Side-chain replacements in a nanobody directed at SdhE

The target was the FAD assembly factor SdhE from Alphaproteobacteria.

Target sequence: MRAWHRGTKEMDLILGGFVDRHAETLADGELDALEALMEEPDQDLYRWVSGAEAVPARHRPMVERIARDFGLSPDH

Starting nanobody, numbered sequentially along the chain: QVKLEESGGGSVQTGGSLRLTCAASGRTAGLFGMGWFRQAPGKEREFVSGILRSRKPIGYADSVKGRFTISRDNAKNTVDLQMNSLKPEDTAIYYCAAARYVSGIGNPERVDYWGQGTQVTVSS

Here is the predicted structure of the unmutated complex.
């Protein structure tokens, strides 16, 4: 067991769940946005989705969509 | 809900080429990362190469850079690995891997779906 994934486990559950529920119905542009978001560091993703940090404008629509899906209330 | 099937494995001599194909079926829209791992006898499964839904390569293992090329066809739901200038050290079972989360494809513990594997054997 070589990998340290404790800080990314919550994002795997959130993003994996979101993908399972929605990927087949997302438009191509939404899939592009989701891919771009997934390339960001997991710490930033978690802080954005949880509302602990302001969401960059380029990511705001997708982060809000994900937060709504999980019943979170991001402050943005 | 996702099935990955590898093809194109086989035996070649040193310096030869092979092209592996992984065909994905089922709920494939969410496969943001796809790629290849390999496992030689007595070794752990190691990352070879990966590619995003946008067809941007994630990377290549140092041992294969310049010899292997990954590509992806979203219309066919396939990922190919073109393997040139093969060496005996490339002998392994090659596994297709897919993940719903792009950073997961580089780490075998975060891969969501595995293929059954295809044997590649490179003789001296």
């Amino acid at each position: 067991m070589r990998a340290w994934h404790r800080g990314t486990k919550e994002m795997d559950l959130i993003l994996g769940g979101f993908v399972d529920r929605h990927a087949e119905t997302l438009a191509d542009g939404e899939l592009d946005a989701l891919e771009a978001l997934m390339e960001e560091p997991d710490q930033d993703l978690y802080r954005w989705v949880s509302g602990a940090e302001a969401v960059p404008a380029r990511h705001r629509p997708m982060v809000e969509r994900i937060a709504r899906d999980f019943g979170l209330s991001p402050d943005h | 809900q996702v099935k990955l099937e590898e093809s194109g494995g086989g035996s070649v001599q040193t310096g030869g080429s092979l092209r592996l194909t992984c065909a994905a079926s089922g709920r494939t829209a969410g496969l943001f990362g796809m790629g290849w791992f390999r496992q030689a006898p007595g070794k752990e499964r190691e990352f070879v190469s990966g590619i995003l839904r946008s067809r941007k390569p994630i990377g290549y293992a140092d041992s294969v850079k310049g010899r292997f090329t990954i590509s992806r066809d979203n219309a066919k739901n396939t990922v190919d690995l073109q393997m040139n200038s093969l060496k005996p050290e490339d002998t392994a079972i090659y596994y297709c891997a897919a993940a719903r989360y792009v950073s997961g494809i580089g780490n075998p513990e975060r891969v969501d779906y595995w293929g059954q594997g295809t044997q590649v054997t490179v003789s001296s």

Every structure and outcome here reflects a computed view of the interface, and none was measured in a laboratory.

The first trial, p.Phe32Leu/p.Tyr101Leu, was predicted to bind more weakly than the starting design, which remained the current lead. Phe32 in CDR1 had rested against target Leu31, Leu34, Glu35 and Met38, and Tyr101 in CDR3 against target Asp12 and Leu15. The variant could not be placed reliably, and either lost ring might have been responsible.

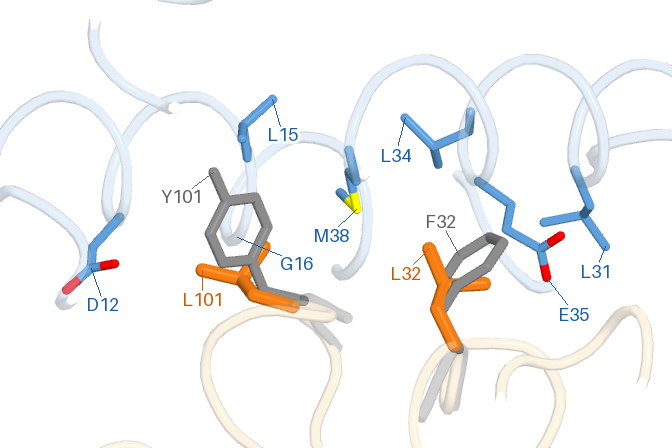
p.Phe32Leu/p.Tyr101Leu near target Leu15, Leu31, Leu34 and Met38, with old side chains gray, new ones orange and target residues blue. The close-ups each come from a single predicted structure, whose polar contacts are dashed; the text goes by what most predictions agree on, which may be fewer bonds.

With p.Leu52Arg/p.Arg53Leu, predicted affinity fell below that of the current lead. In CDR2, Leu52 had touched target Glu35, while Arg53 had packed against target Leu31, formed a salt bridge with Asp32 and hydrogen-bonded through its backbone to Glu35. The swap preserved net charge but left the pose uncertain, suggesting that the placement of the charge mattered.

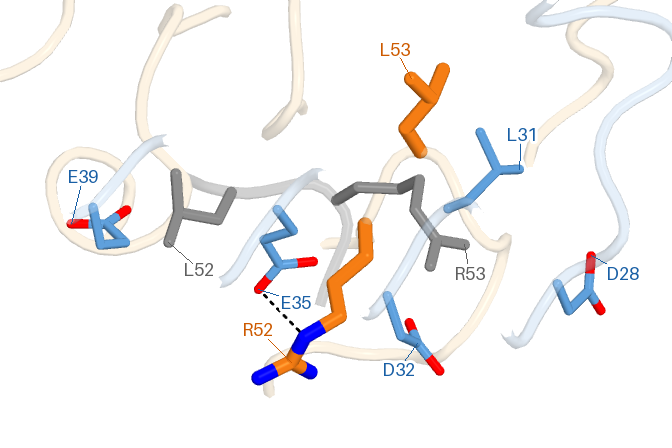
p.Leu52Arg/p.Arg53Leu near target Leu31, Asp32 and Glu35.

The p.Ala29Ser/p.Asn107Asp variant was judged inconsequential for modelled binding. Ser29 in CDR1 kept alanine's contacts with target Ala23 and Glu24 and added a hydrogen bond to Glu24, perhaps worth little on a loop where water competes. Neither residue at CDR3 position 107 engaged the target steadily.

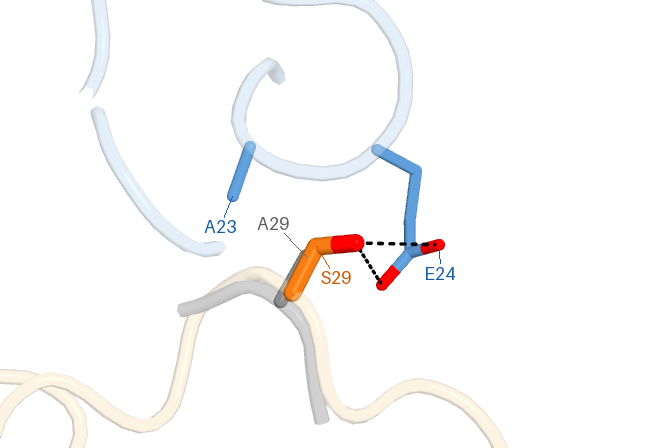
p.Ala29Ser beside target Ala23 and Glu24.

The pair p.Phe32Met/p.Lys56Arg had essentially no effect on predicted binding. Met32 lost target Leu31 but kept Leu34, Glu35 and Met38, so a long, flexible hydrophobic chain could apparently stand in for the ring. Arg56 in CDR2 preserved lysine's salt bridge to target Glu39, and in a shifted pose the binder's Arg53 gained one to Asp28.

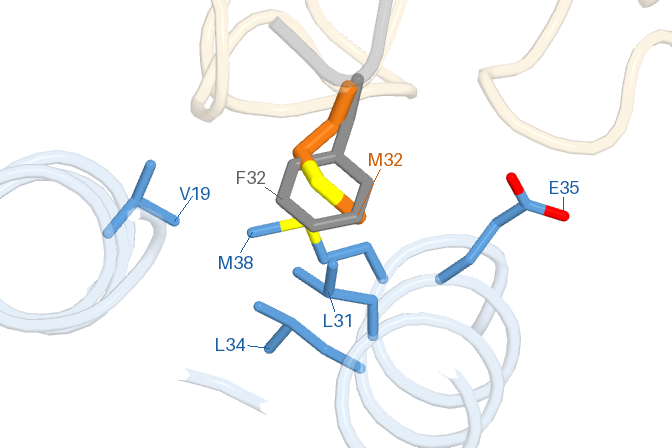
p.Phe32Met among target Leu31, Leu34, Glu35 and Met38.

According to the prediction, p.Ala29Ile/p.Tyr101Gln would weaken binding. No dependable pose emerged. Isoleucine may have crowded target Ala23 and Glu24, where alanine had fitted, or polar glutamine may have been a poor partner for target Leu15.

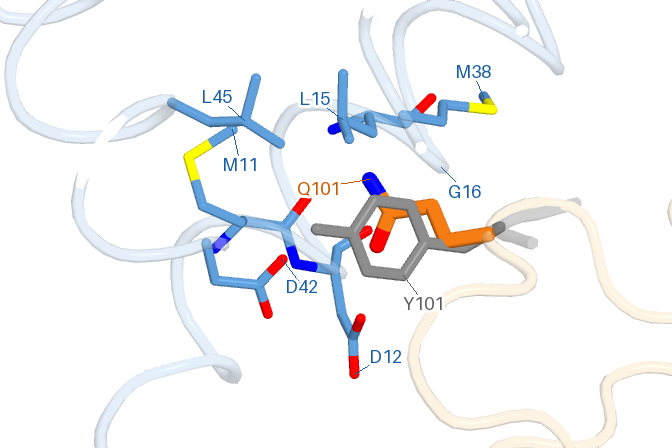
p.Tyr101Gln, laid onto the earlier pose, near target Asp12 and Leu15.

After p.Arg53Ile, computed affinity dropped far below that of the current lead, and the pose became uncertain. Isoleucine could not reproduce arginine's salt bridge to target Asp32, and a hydrophobic side chain alone seemed insufficient on this acidic helix.

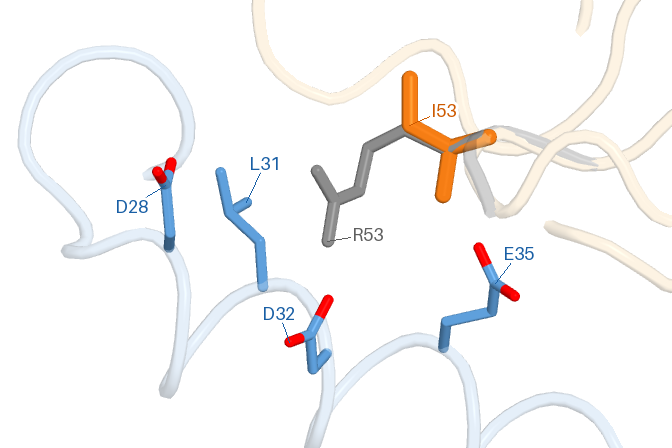
p.Arg53Ile, laid onto the earlier pose, near target Asp28, Leu31 and Asp32.

For p.Leu52Ile, the predicted change was negligible. Isoleucine lay against target Glu35 as leucine had, suggesting that either branching pattern fitted. The neighbouring Arg53 gained a salt bridge to target Asp28 without evident benefit.

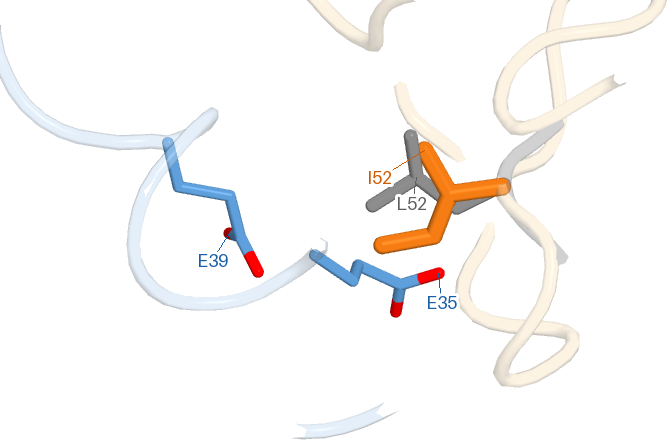
p.Leu52Ile beside target Glu35 and Glu39.

The combination p.Gly30Phe/p.Phe32Ile was highly unfavorable in the model and yielded no trustworthy pose. Gly30 in CDR1 had only grazed target Val19, Ala23 and Glu24, and there may have been no room for a ring. Isoleucine may also have been too short to cover Phe32's patch.

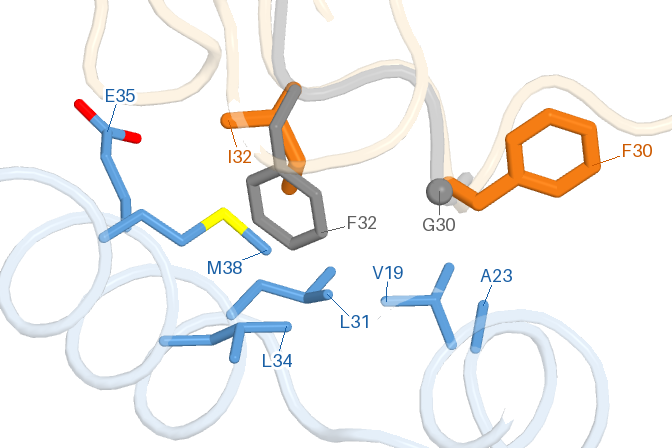
p.Gly30Phe/p.Phe32Ile near target Val19, Ala23, Leu31 and Met38.

Binding was expected to be much weaker with p.Phe32Gln/p.Glu109Asp, whose position on the target was unresolved. Glu109 in CDR3 had merely brushed target His5. The likelier cause, though not isolated, was a polar amide facing target Leu31, Leu34 and Met38.

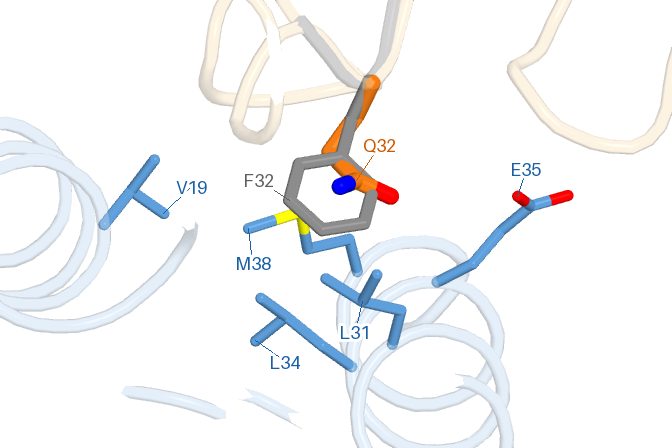
p.Phe32Gln near target Leu31, Leu34 and Met38.

With p.Arg53Gln, predicted affinity was sharply diminished and no reliable pose remained. Glutamine can donate hydrogen bonds but cannot form a salt bridge with target Asp32. Together with the isoleucine result, this pointed to a need for arginine's charge and reach.

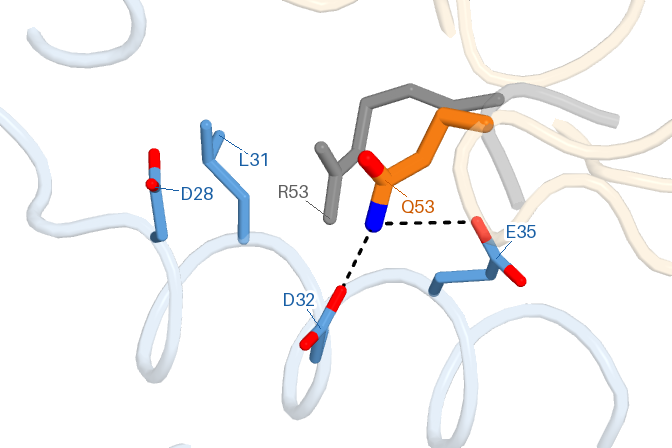
p.Arg53Gln near target Asp28, Leu31 and Asp32.

The replacement p.Tyr101Ile was predicted to be beneficial and became the current lead. Isoleucine kept tyrosine's contacts with target Asp12 and Leu15, while the pose shifted and the binder's Arg53 gained a salt bridge to Asp28. A compact hydrophobic residue may have let the nanobody settle more closely. The earlier leucine and glutamine here had come with other replacements and offered no clean comparison.

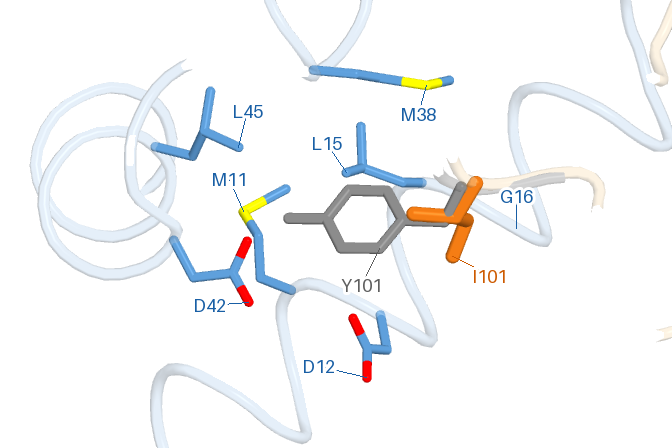
p.Tyr101Ile near target Asp12, Leu15 and Met38.

On the Ile101 lead, p.Val102Thr/p.Ser103Lys was strongly unfavorable for modelled binding. In CDR3, Lys103 formed a salt bridge with target Asp42 where serine had made no lasting contact, but Thr102 nearly lost valine's packing against Met38. The binder's Ala29 also let go of target Ala23 and Glu24, so the new bridge may have come at the expense of CDR1.

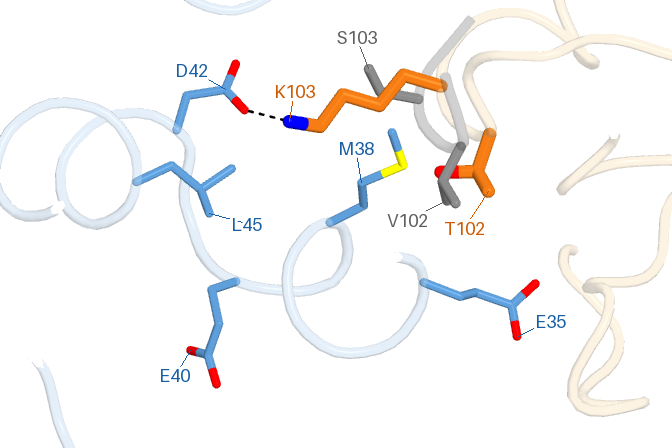
p.Val102Thr/p.Ser103Lys near target Met38, Glu40 and Asp42.

On this prediction, p.Phe32Asn would make binding much weaker. In the current lead, Phe32 touched target Val19 as well as Leu31, Leu34, Glu35 and Met38. Short, polar asparagine presumably could not cover this largely hydrophobic surface, and the pose was left in doubt.

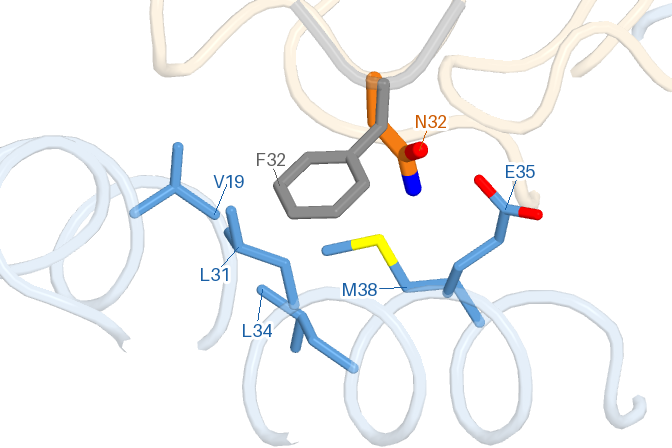
p.Phe32Asn near target Val19, Leu31, Leu34 and Met38.

Taken alone, p.Val102Thr roughly retained the predicted affinity of the current lead. Threonine, similar to valine in shape, still packed against target Met38, although the binder's Lys56 lost its salt bridge to Glu39. Threonine by itself therefore did not explain the loss seen when it accompanied Lys103.

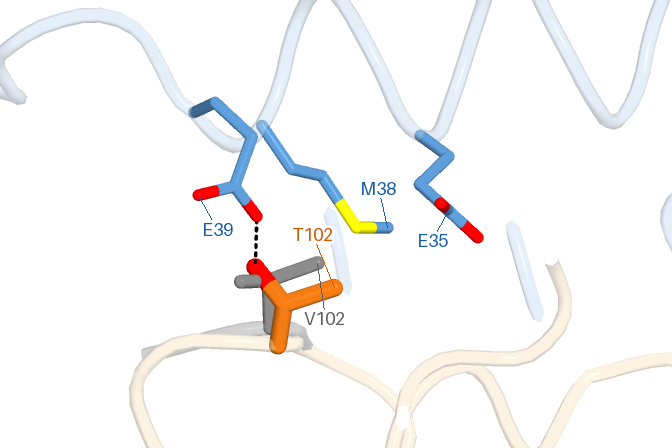
p.Val102Thr beside target Glu35, Met38 and Glu39.

The single replacement p.Phe32Leu was severely detrimental in the model, with no convincing pose. Hydrophobicity alone was apparently insufficient for the patch spanning target Val19 to Met38. Leucine lacks both the breadth of phenylalanine and the reach of methionine.

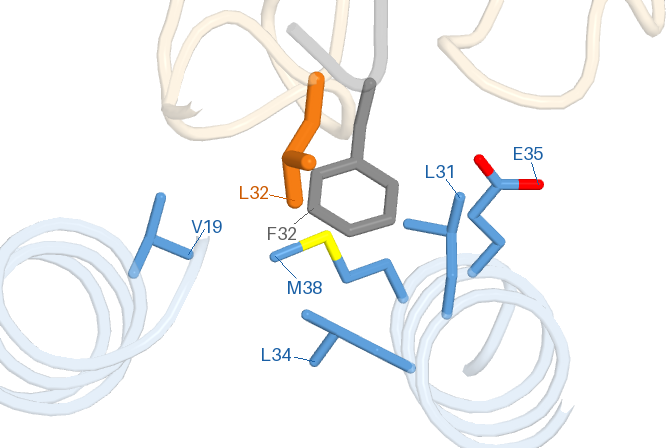
p.Phe32Leu near target Val19, Leu31, Leu34 and Met38.

The pair p.Thr28Ser/p.Ser54His was unfavorable for predicted binding. Ser28 in CDR1 made a backbone hydrogen bond to target Glu24, which threonine barely reached in the current lead. His54 in CDR2 kept the backbone bond to target Glu35 but traded serine's side-chain bond for packing. The binder's Arg53 gained packing and a salt bridge with Glu35, while Leu52, Lys56 and Ile101 lost target Glu35, Glu39 and Asp12, respectively. The bulkier histidine may have disturbed the fit, though it was not tested alone.

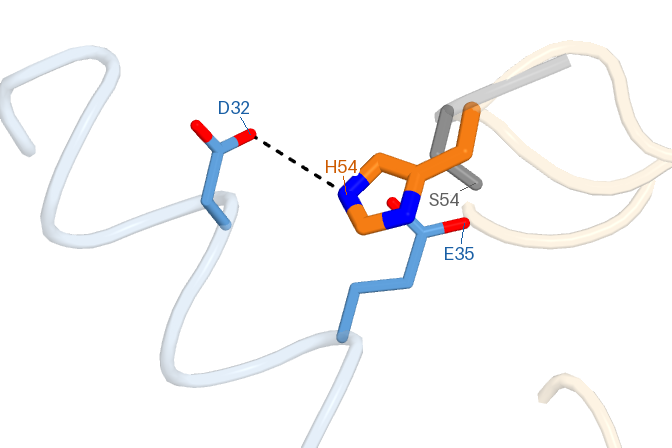
p.Ser54His beside target Asp32 and Glu35.

Binding was predicted to be stronger with p.Ala99Ser/p.Ser103Lys, which became the current lead. Neither residue at CDR3 position 99 contacted the target steadily. Unlike serine, Lys103 hydrogen-bonded to the backbone of target Met38 and Glu40 and formed a salt bridge with Asp42, while the binder's Val102 gained packing against Glu35. Lysine plausibly suited this acidic helix end, but its different outcome beside Thr102 suggested a dependence on the surrounding loop, possibly including Ser99.

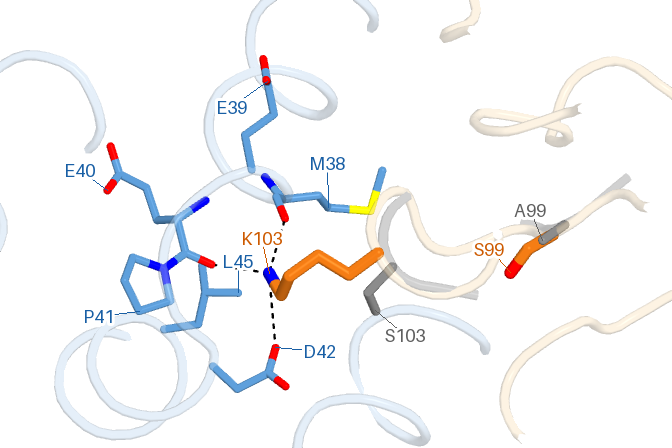
p.Ala99Ser/p.Ser103Lys near target Met38, Glu40 and Asp42.

On the lead carrying Ile101, Ser99 and Lys103, p.Val102Thr left computed affinity about the same. Valine had packed against target Glu35, Met38 and Glu39, whereas threonine packed only against Met38 and hydrogen-bonded to Glu39. The binder's Lys56 again lost its bridge to Glu39, so gains and losses may have cancelled.

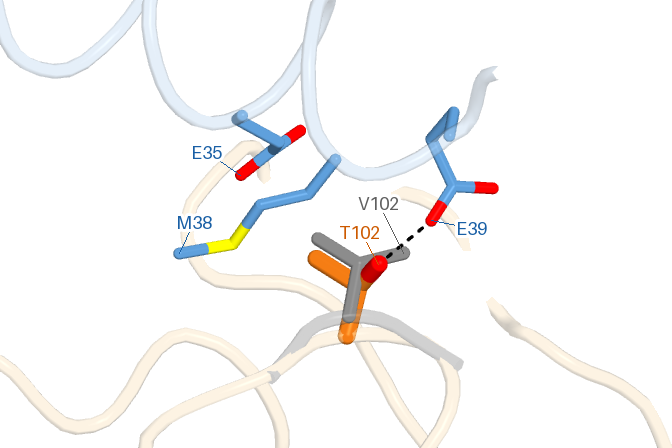
p.Val102Thr near target Glu35, Met38 and Glu39.

The p.Gly33Ala/p.Val102Thr variant was beneficial in the prediction and became the current lead. Thr102 hydrogen-bonded to target Glu39 while keeping valine's packing against both Glu35 and Met38, and the binder's Lys103 gained packing against Glu39. Neither glycine nor alanine at CDR1 position 33 held a steady target contact. Since threonine alone had been neutral, Ala33 probably helped indirectly, perhaps by stiffening the backbone beside Phe32.

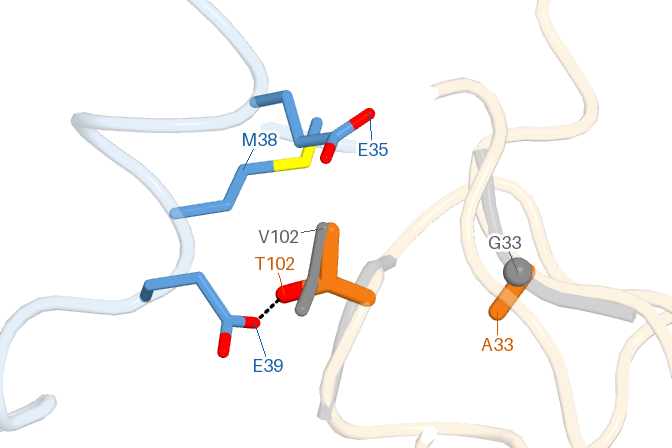
p.Gly33Ala/p.Val102Thr near target Glu35, Met38 and Glu39.

The best design overall thus carried p.Gly33Ala/p.Ala99Ser/p.Tyr101Ile/p.Val102Thr/p.Ser103Lys. It had a confidently modelled interface and was predicted to bind far better than the starting nanobody.

Final sequence: QVKLEESGGGSVQTGGSLRLTCAASGRTAGLFAMGWFRQAPGKEREFVSGILRSRKPIGYADSVKGRFTISRDNAKNTVDLQMNSLKPEDTAIYYCAASRITKGIGNPERVDYWGQGTQVTVSS

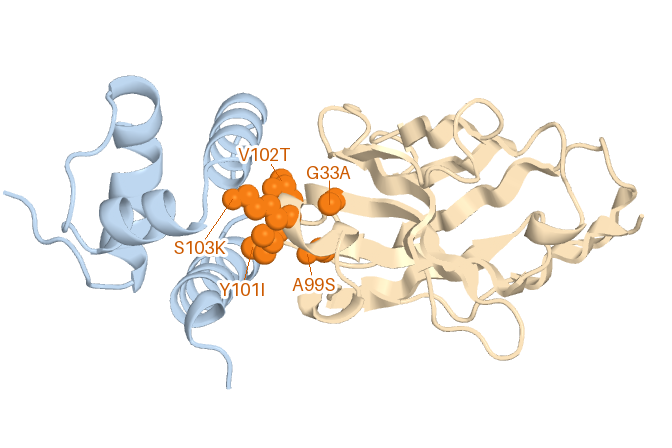
The final complex, with the target pale blue, the binder pale orange and side chains that differ from the start as orange spheres.

For this target, the predictions favor hydrophobic anchors surrounded by well-placed positive charges. Binder position 32 needs a large hydrophobic side chain against target Val19, Leu31, Leu34 and Met38, with phenylalanine the best supported and methionine tolerated alongside Arg56. Position 101 favors isoleucine over tyrosine against target Leu15. Position 53 calls for arginine facing target Asp28 and Asp32, and Lys103, accompanied by Ser99, suits Asp42 and the nearby backbone. The binder's Arg100 and Arg110 also paired with target aspartates but were never varied.

Elsewhere, the models favor small residues at binder positions 29 and 54, facing target Glu24 and Glu35, and Thr102 together with Ala33. They argue against leucine or polar amides at position 32, removing the charge at 53 and, less certainly, adding bulk at 29, 30 or 54. A new salt bridge appears worthwhile only when the rest of the interface stays in place.